An antibody Fv against a Terrabacteria HMA domain

The binder covers one flank of an HMA domain-containing protein from the Terrabacteria group: a helix with an exposed phenylalanine among charged residues, the acidic loop that follows, and the neighbouring strands.

Target sequence: MTRTYIVEGMKNERAVRRIERALFRIDDISYEINFEQSTVIVFFSKMVDDDKVISAISRAGYRAMRL

Starting Fv: VH: QVQLVQSGAEVKKPGSSVKVSCKASGGTLSNRIVSWVRQAPGQGLEWMGRIAPRADATNYAQKFQGRVTITADESTSTAYMELSSLRSEDTAVYYCASINLQNPRLGNAFDIWGQGTMVTVSS VL: DIQMTQSPSSLSASVGDRVTITCRASQGISSFLAWYQQKPGKAPKLLIYDASKLQTGVPSRFSGSGSGTDFTFTISSLQPEDIATYYCQQTKNNRLTFGGGTKVEIK

Folding the sequences together gives this model.
Amino acid sequence: MTRTYIVEGMKNERAVRRIERALFRIDDISYEINFEQSTVIVFFSKMVDDDKVISAISRAGYRAMRL
Amino acid sequence: QVQLVQSGAEVKKPGSSVKVSCKASGGTLSNRIVSWVRQAPGQGLEWMGRIAPRADATNYAQKFQGRVTITADESTSTAYMELSSLRSEDTAVYYCASINLQNPRLGNAFDIWGQGTMVTVSS
Amino acid sequence: DIQMTQSPSSLSASVGDRVTITCRASQGISSFLAWYQQKPGKAPKLLIYDASKLQTGVPSRFSGSGSGTDFTFTISSLQPEDIATYYCQQTKNNRLTFGGGTKVEIK
Repeated sequence: MTRTYIVEGMKNERAVRRIERALFRIDDISYEINFEQSTVIVFFSKMVDDDKVISAISRAGYRAMRL
Repeated sequence: QVQLVQSGAEVKKPGSSVKVSCKASGGTLSNRIVSWVRQAPGQGLEWMGRIAPRADATNYAQKFQGRVTITADESTSTAYMELSSLRSEDTAVYYCASINLQNPRLGNAFDIWGQGTMVTVSS
Repeated sequence: DIQMTQSPSSLSASVGDRVTITCRASQGISSFLAWYQQKPGKAPKLLIYDASKLQTGVPSRFSGSGSGTDFTFTISSLQPEDIATYYCQQTKNNRLTFGGGTKVEIK
């Protein structure tokens, strides 16, 4: 199950690094960070958890919205 | 096509350390997570740990916690695994393997593997 | 950690036979399971991911099925080049684990 998020404020390599560190700590997902489109694609196990992803990105200092 | 090319075979004495390199050719490690997996002669595959090179973030198998250090240098597209306090049971082929973050549907499956590095610890 | 129990540990079959290998996880892993082929002296090669999805370039005689804790890998018609050891791997969490392997030989 895949979800795509728009991430506001992902404007440089430091932002990408911080967002990846937050996503790296989440079990049961894989992710793709597309800097040019300011998106994160997350592949969940069978249960989607948008709040877990959005909260992790928020704690890294960035705002994510599900597409 | 990205390929993972590992450093050459090593012979080590008990108590020493070994550092194996894994260089990405035909691409970078920025969109990959690199794991290290070892295989003792005639035995199965054993995951040791992984690094997200772009994030400089690691996690290790409990068995190797405290003895293994995994690092990466993005400028050279090279990951490293260092195993300290070597014992004869550490004799194995050490593989690097990676997942492709640009294809998240693969999950944590390793789509490319290095050729392996034989490390022999002679007692 | 999630333990992966693979059976049988070895098997012999004739060319053209159907070969079945099983893998059981100690807890639910959904469909997060991969299968690898390792020929002697070579690195493992990914055959199947997400329990049943065939990696690009892998012959269609290879297939996988299952979800939850019980998984099956099948070679529909064994070929001489399929002599190898096959491994399952759970890909559910960040502490990856492998099955013990199944050595496949030709009679």

Numbering runs sequentially along each chain, without an antibody scheme. All structures and binding changes here are computed from models, not measured.

At the outset, heavy I33, R50, A52 and A57 surround target F24, while heavy R54 pairs with target E20. Heavy CDR3 lies along the target strand at S30, Y31 and E32. Light K92 and N94 meet the acidic loop at target D27 and D28, and light F32 rests on target F43 and S45.

Heavy R50->M/D56->E has much lower predicted affinity than the start, and the model cannot place it reliably. Heavy R50 lies against target F24 and hydrogen bonds to its backbone, which a methionine side chain cannot reproduce. Heavy D56 reaches target R21 through its own backbone, so R50 seems the likelier loss, though the mutations are not separated.

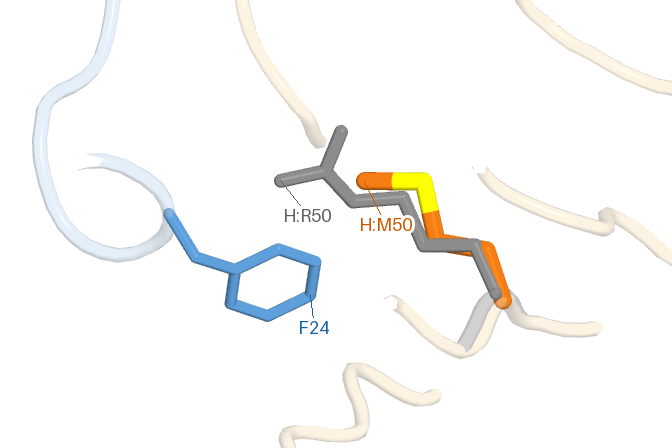
Heavy R50->M near target F24, laid onto the starting pose, with the old side chain gray, the new one orange and the target blue. These views use one predicted model apiece and draw its polar contacts as dashes; the text goes by what most predictions agree on, which may be fewer bonds.

With light N93->Y alone, the modelled interaction gets far weaker and the pose becomes uncertain. The asparagine only grazes target D27 and D28, so lost contacts explain little. An aromatic ring may crowd the acidic loop or distort light CDR3.

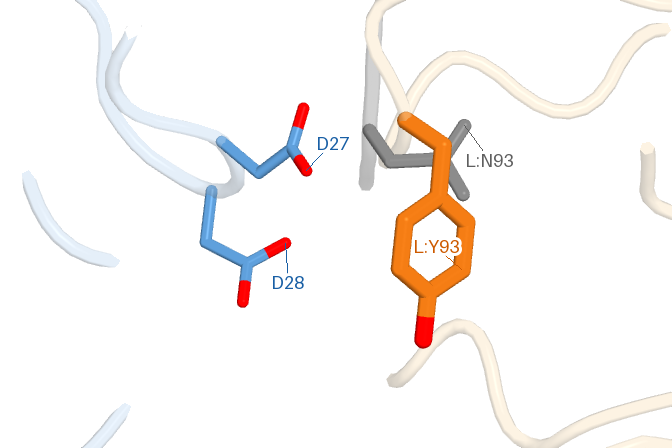
Light N93->Y beside target D27 and D28.

Heavy I33->V/R54->Y with light N94->T sharply reduces predicted binding and leaves no dependable pose. Valine offers target F24 less surface, tyrosine cannot keep the salt bridge to target E20, and threonine lacks the amide of light N94, which bonds to target D27 and the F24 backbone. Any of these could contribute.

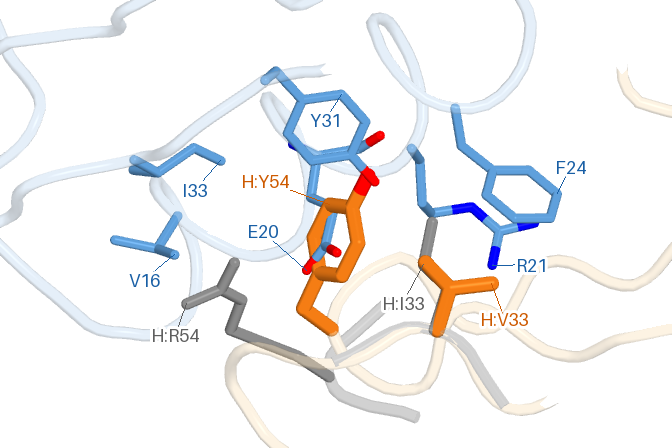
Heavy R54->Y and I33->V on the starting pose, near target V16, E20 and F24.

For heavy R105->F with light K92->R/N94->S, predicted affinity is much lower, with no settled placement. Heavy R105 gives up its hydrogen bond to target T2. Light 92 stays positive, but arginine may not copy the geometry of lysine's salt bridge to target D28, and serine at light 94 may fall short of target D27.

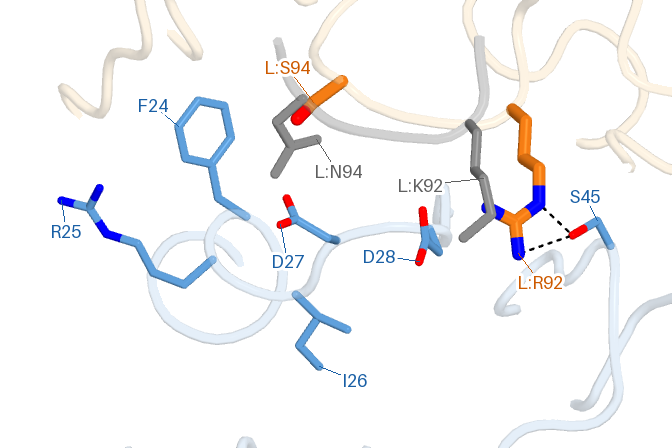
Light K92->R and N94->S around target F24, D27 and D28.

Heavy T58->A/G107->R makes the modelled interaction far stronger and becomes the best design so far. Heavy 58 only brushes target F24 either way. Glycine at heavy 107 hardly reaches target S30, whereas arginine lies against target I29 and S45 and hydrogen bonds to the backbones of D28 and F43. It appears to bridge the acidic loop and a strand, making it the probable source of the gain. Heavy N59 also settles on target F24, and light N94 shifts its bonding toward the backbone of target I26 and D27.

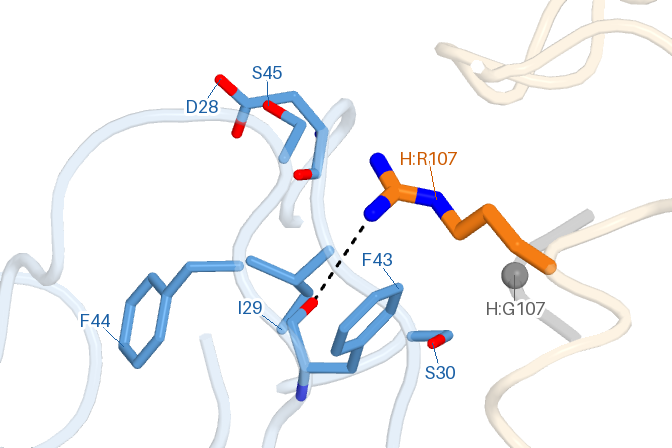
Heavy G107->R among target D28, I29, S30, F43 and S45.

On that background, heavy N59->D/Q102->S/F110->L improves predicted binding, and all three mutations are carried forward. Heavy Q102 merely rests on target E32, while serine hydrogen bonds to it, a suitable job for a hydroxyl beside a carboxylate. Heavy 59 stays against target F24, and heavy 110 has no lasting contact in either form. Heavy R107 gains packing on target D28 as light N94 loosens on D27. The credit cannot be divided.

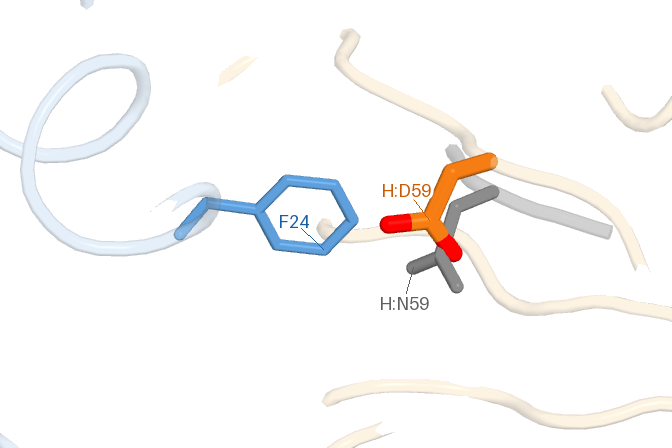
Heavy N59->D next to target F24.

Predicted affinity is lower for heavy R105->G with light S30->T. By now heavy 105 has no persistent target contact, and light 30 only skims target S45 before and after. The contacts do not explain the drop, although glycine could make heavy CDR3 more flexible.

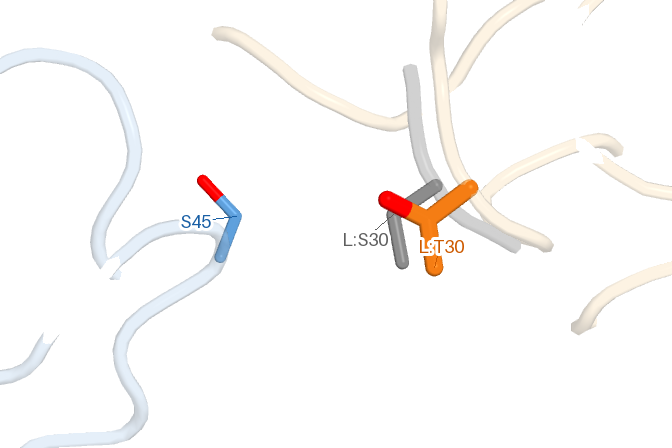
Light S30->T near target S45.

Heavy A55->Q/A57->E with light F32->Y weakens the modelled interaction greatly, and no trustworthy pose emerges. Heavy A55 sits against target E20 and R21, and heavy A57 against F24, so longer polar side chains may not fit between CDR2 and the helix. Light 32 also adds a hydroxyl where phenylalanine meets target F43 and S45.

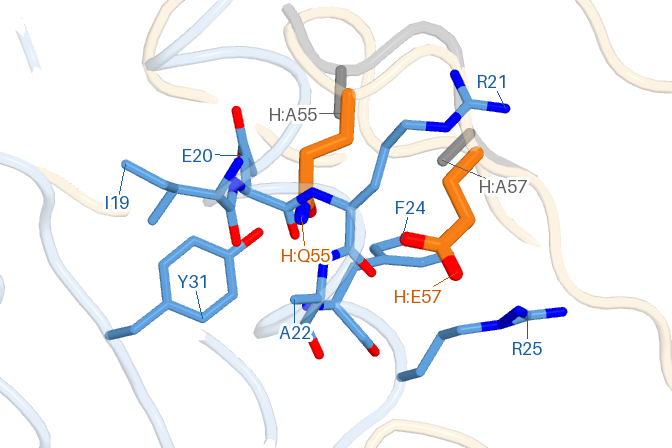
Heavy A55->Q and A57->E on the earlier pose, by target E20, R21 and F24.

Heavy R54->K with light N93->V/N94->Y gives far lower predicted affinity and an unresolved pose. Lysine keeps the charge facing target E20 but lacks the flat guanidinium of heavy R54, which also covers target V16. Both light asparagines contact target D27, with N94 bonding to it and to the I26 backbone. Valine and tyrosine probably suit that polar loop poorly.

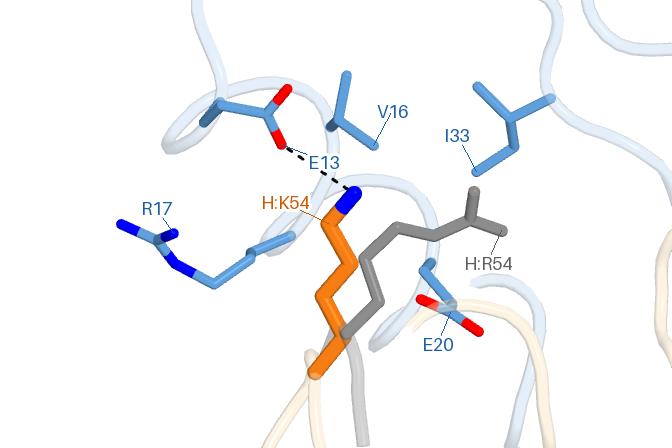
Heavy R54->K near target V16 and E20.

Predicted binding is greatly reduced by heavy I51->L with light K92->Y. Heavy 51 stays at the fringe of target F24. Light 92 abandons its salt bridge to target D28, instead leaning on target S45 and bonding to it through the binder backbone, while heavy R107 loses packing on both. The lost charge pair, perhaps with tyrosine crowding the arginine, is a plausible cause.

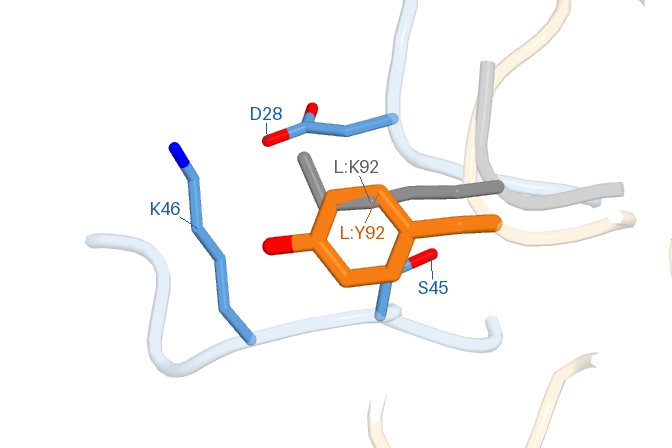
Light K92->Y with target D28, S45 and K46.

In heavy D59->N/L101->K/R107->F, the modelled interaction is much weaker. Heavy 59 still touches target F24, and lysine at heavy 101 keeps contact with target Y31 while adding a salt bridge to E20. Phenylalanine at heavy 107 spreads over target D28, I29, S30, F43 and S45 but cannot donate arginine's hydrogen bonds. The added contacts apparently fail to make up for those bonds, though the other mutations may carry costs too.

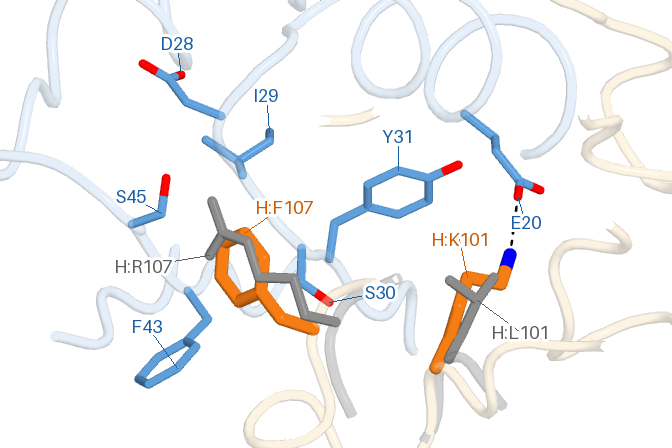
Heavy R107->F and L101->K near target E20, D28, Y31 and F43.

Heavy R107->N by itself lowers predicted affinity steeply. Asparagine only brushes target I29, S30, F43 and S45, and the bonds to the target D28 and F43 backbones disappear. Being polar seems insufficient without arginine's reach or charge.

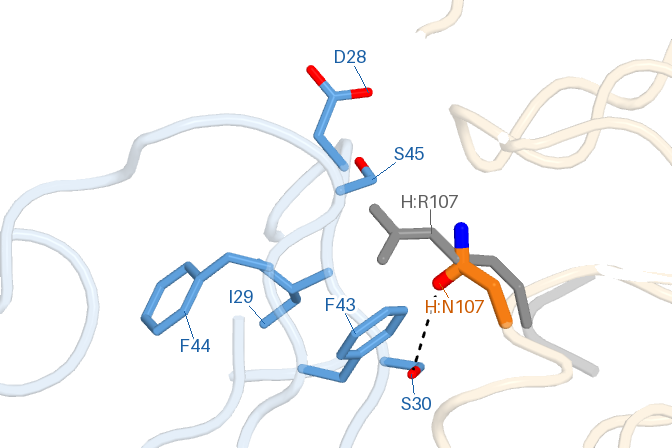
Heavy R107->N facing target I29, S30, F43 and S45.

Heavy R107->Y also reduces predicted binding, though less severely. The ring rests on target F43 and S45, but its hydroxyl does not recover the backbone bonds. Compared with asparagine, bulk seems to preserve part of what arginine provides.

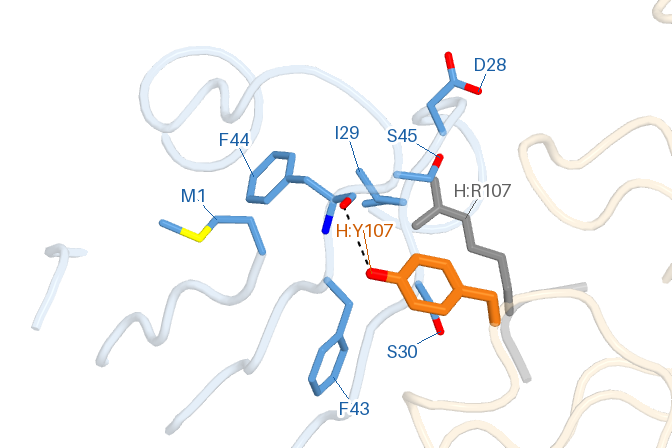
Heavy R107->Y with target D28, F43 and S45.

The modelled interaction gets weaker with heavy P104->S/R107->I. Heavy 104 contacts target F43 as either residue, although serine gives up proline's rigidity. Isoleucine lies on target S30 and F43 without bonding to the target backbone, again suggesting that packing alone is a partial substitute.

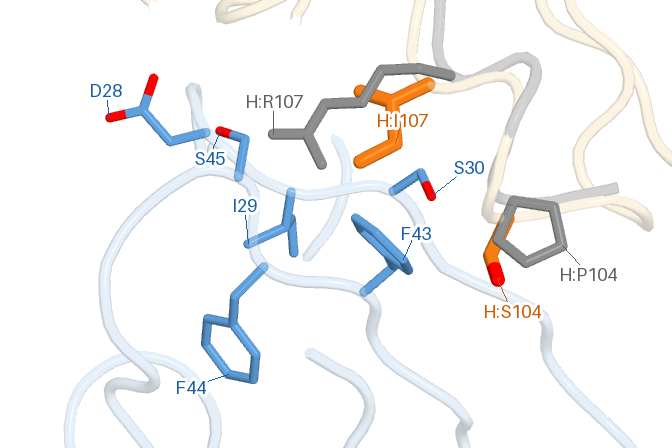
Heavy R107->I and P104->S near target S30 and F43.

Heavy I51->L/A55->D/L101->D has far lower predicted affinity, and its position on the target is uncertain. Heavy 51 is peripheral to target F24, but heavy A55 touches target E20, and heavy L101 rests on Y31, near enough for the earlier lysine to reach E20. Aspartates at both sites would probably repel that glutamate while removing nonpolar contact.

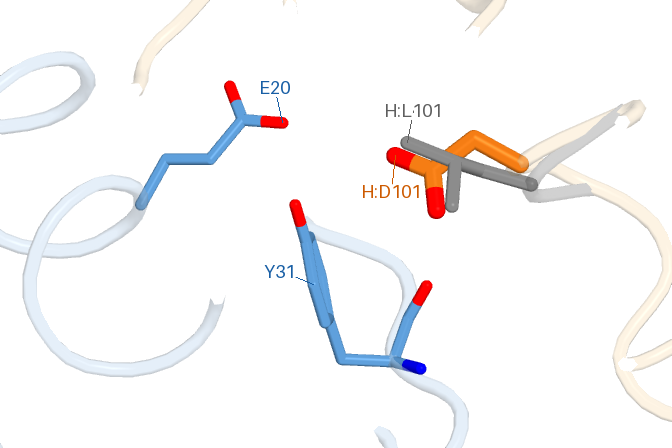
Heavy L101->D on the earlier pose, near target E20 and Y31.

With heavy R105->L and light F32->T, predicted binding is reduced. Neither residue at heavy 105 holds a steady contact. The light F32 ring lies on target F43 and S45, whereas threonine only skims S45, and heavy R107 loses its packing there too. Removing the aromatic surface is the more evident explanation.

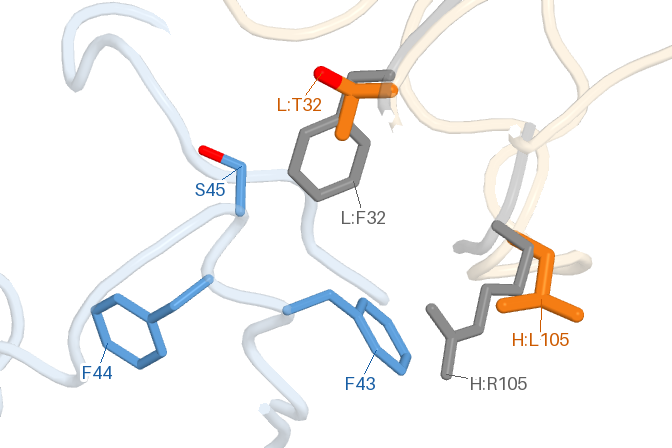
Light F32->T and heavy R105->L with target F43, F44 and S45.

Heavy I99->V raises predicted affinity and is kept. Neither side chain has a sustained target contact. Light N94 regains packing on target D27 while heavy R107 loses some on D28 and S45, which does not clearly explain the gain. The smaller residue may let heavy CDR3 settle differently.

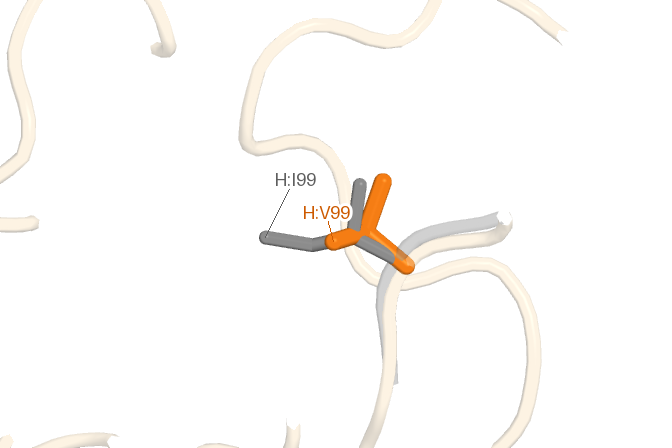
Heavy I99->V, with no target residue close enough to be drawn.

This mutant, heavy T58->A/N59->D/I99->V/Q102->S/G107->R/F110->L relative to the start, is the best overall, with much higher predicted affinity and a confidently modelled interface. Its final model also shows heavy D59 forming a salt bridge with target R25, the heavy A58 backbone bonding to that same arginine, and heavy R107 adding hydrogen bonds to target S30 and S45.

Final Fv: VH: QVQLVQSGAEVKKPGSSVKVSCKASGGTLSNRIVSWVRQAPGQGLEWMGRIAPRADAADYAQKFQGRVTITADESTSTAYMELSSLRSEDTAVYYCASVNLSNPRLRNALDIWGQGTMVTVSS VL: DIQMTQSPSSLSASVGDRVTITCRASQGISSFLAWYQQKPGKAPKLLIYDASKLQTGVPSRFSGSGSGTDFTFTISSLQPEDIATYYCQQTKNNRLTFGGGTKVEIK

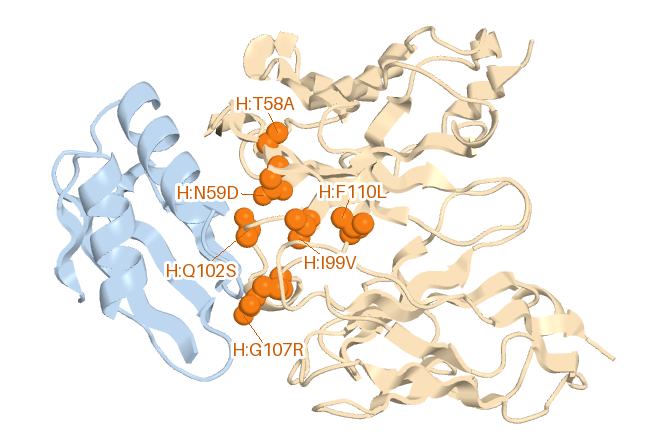
The whole final complex, with the target pale blue, the binder pale orange and side chains that differ from the start as orange spheres.

For this target, the predictions most clearly favor arginine at heavy 107, long enough to pack between loop and strand while bonding to the target D28 and F43 backbones. They also favor valine over isoleucine at heavy 99 and asparagine over tyrosine at light 93.

The remaining preferences rest on combined mutations and are less certain. Target F24 suits an enclosure of heavy I33, R50 and small residues such as A52 and A57. The charged residues suit complementary partners: heavy R54 for target E20, heavy D59 for R25 and light K92 for D28. Light N94 supplies an amide for target D27, heavy S102 a hydroxyl for E32, heavy L101 a nonpolar surface for Y31, and light F32 a ring for F43. The models argue against enlarging heavy A55 and A57, placing acids near target E20, and exchanging the polar side chains along the acidic loop for aromatic bulk.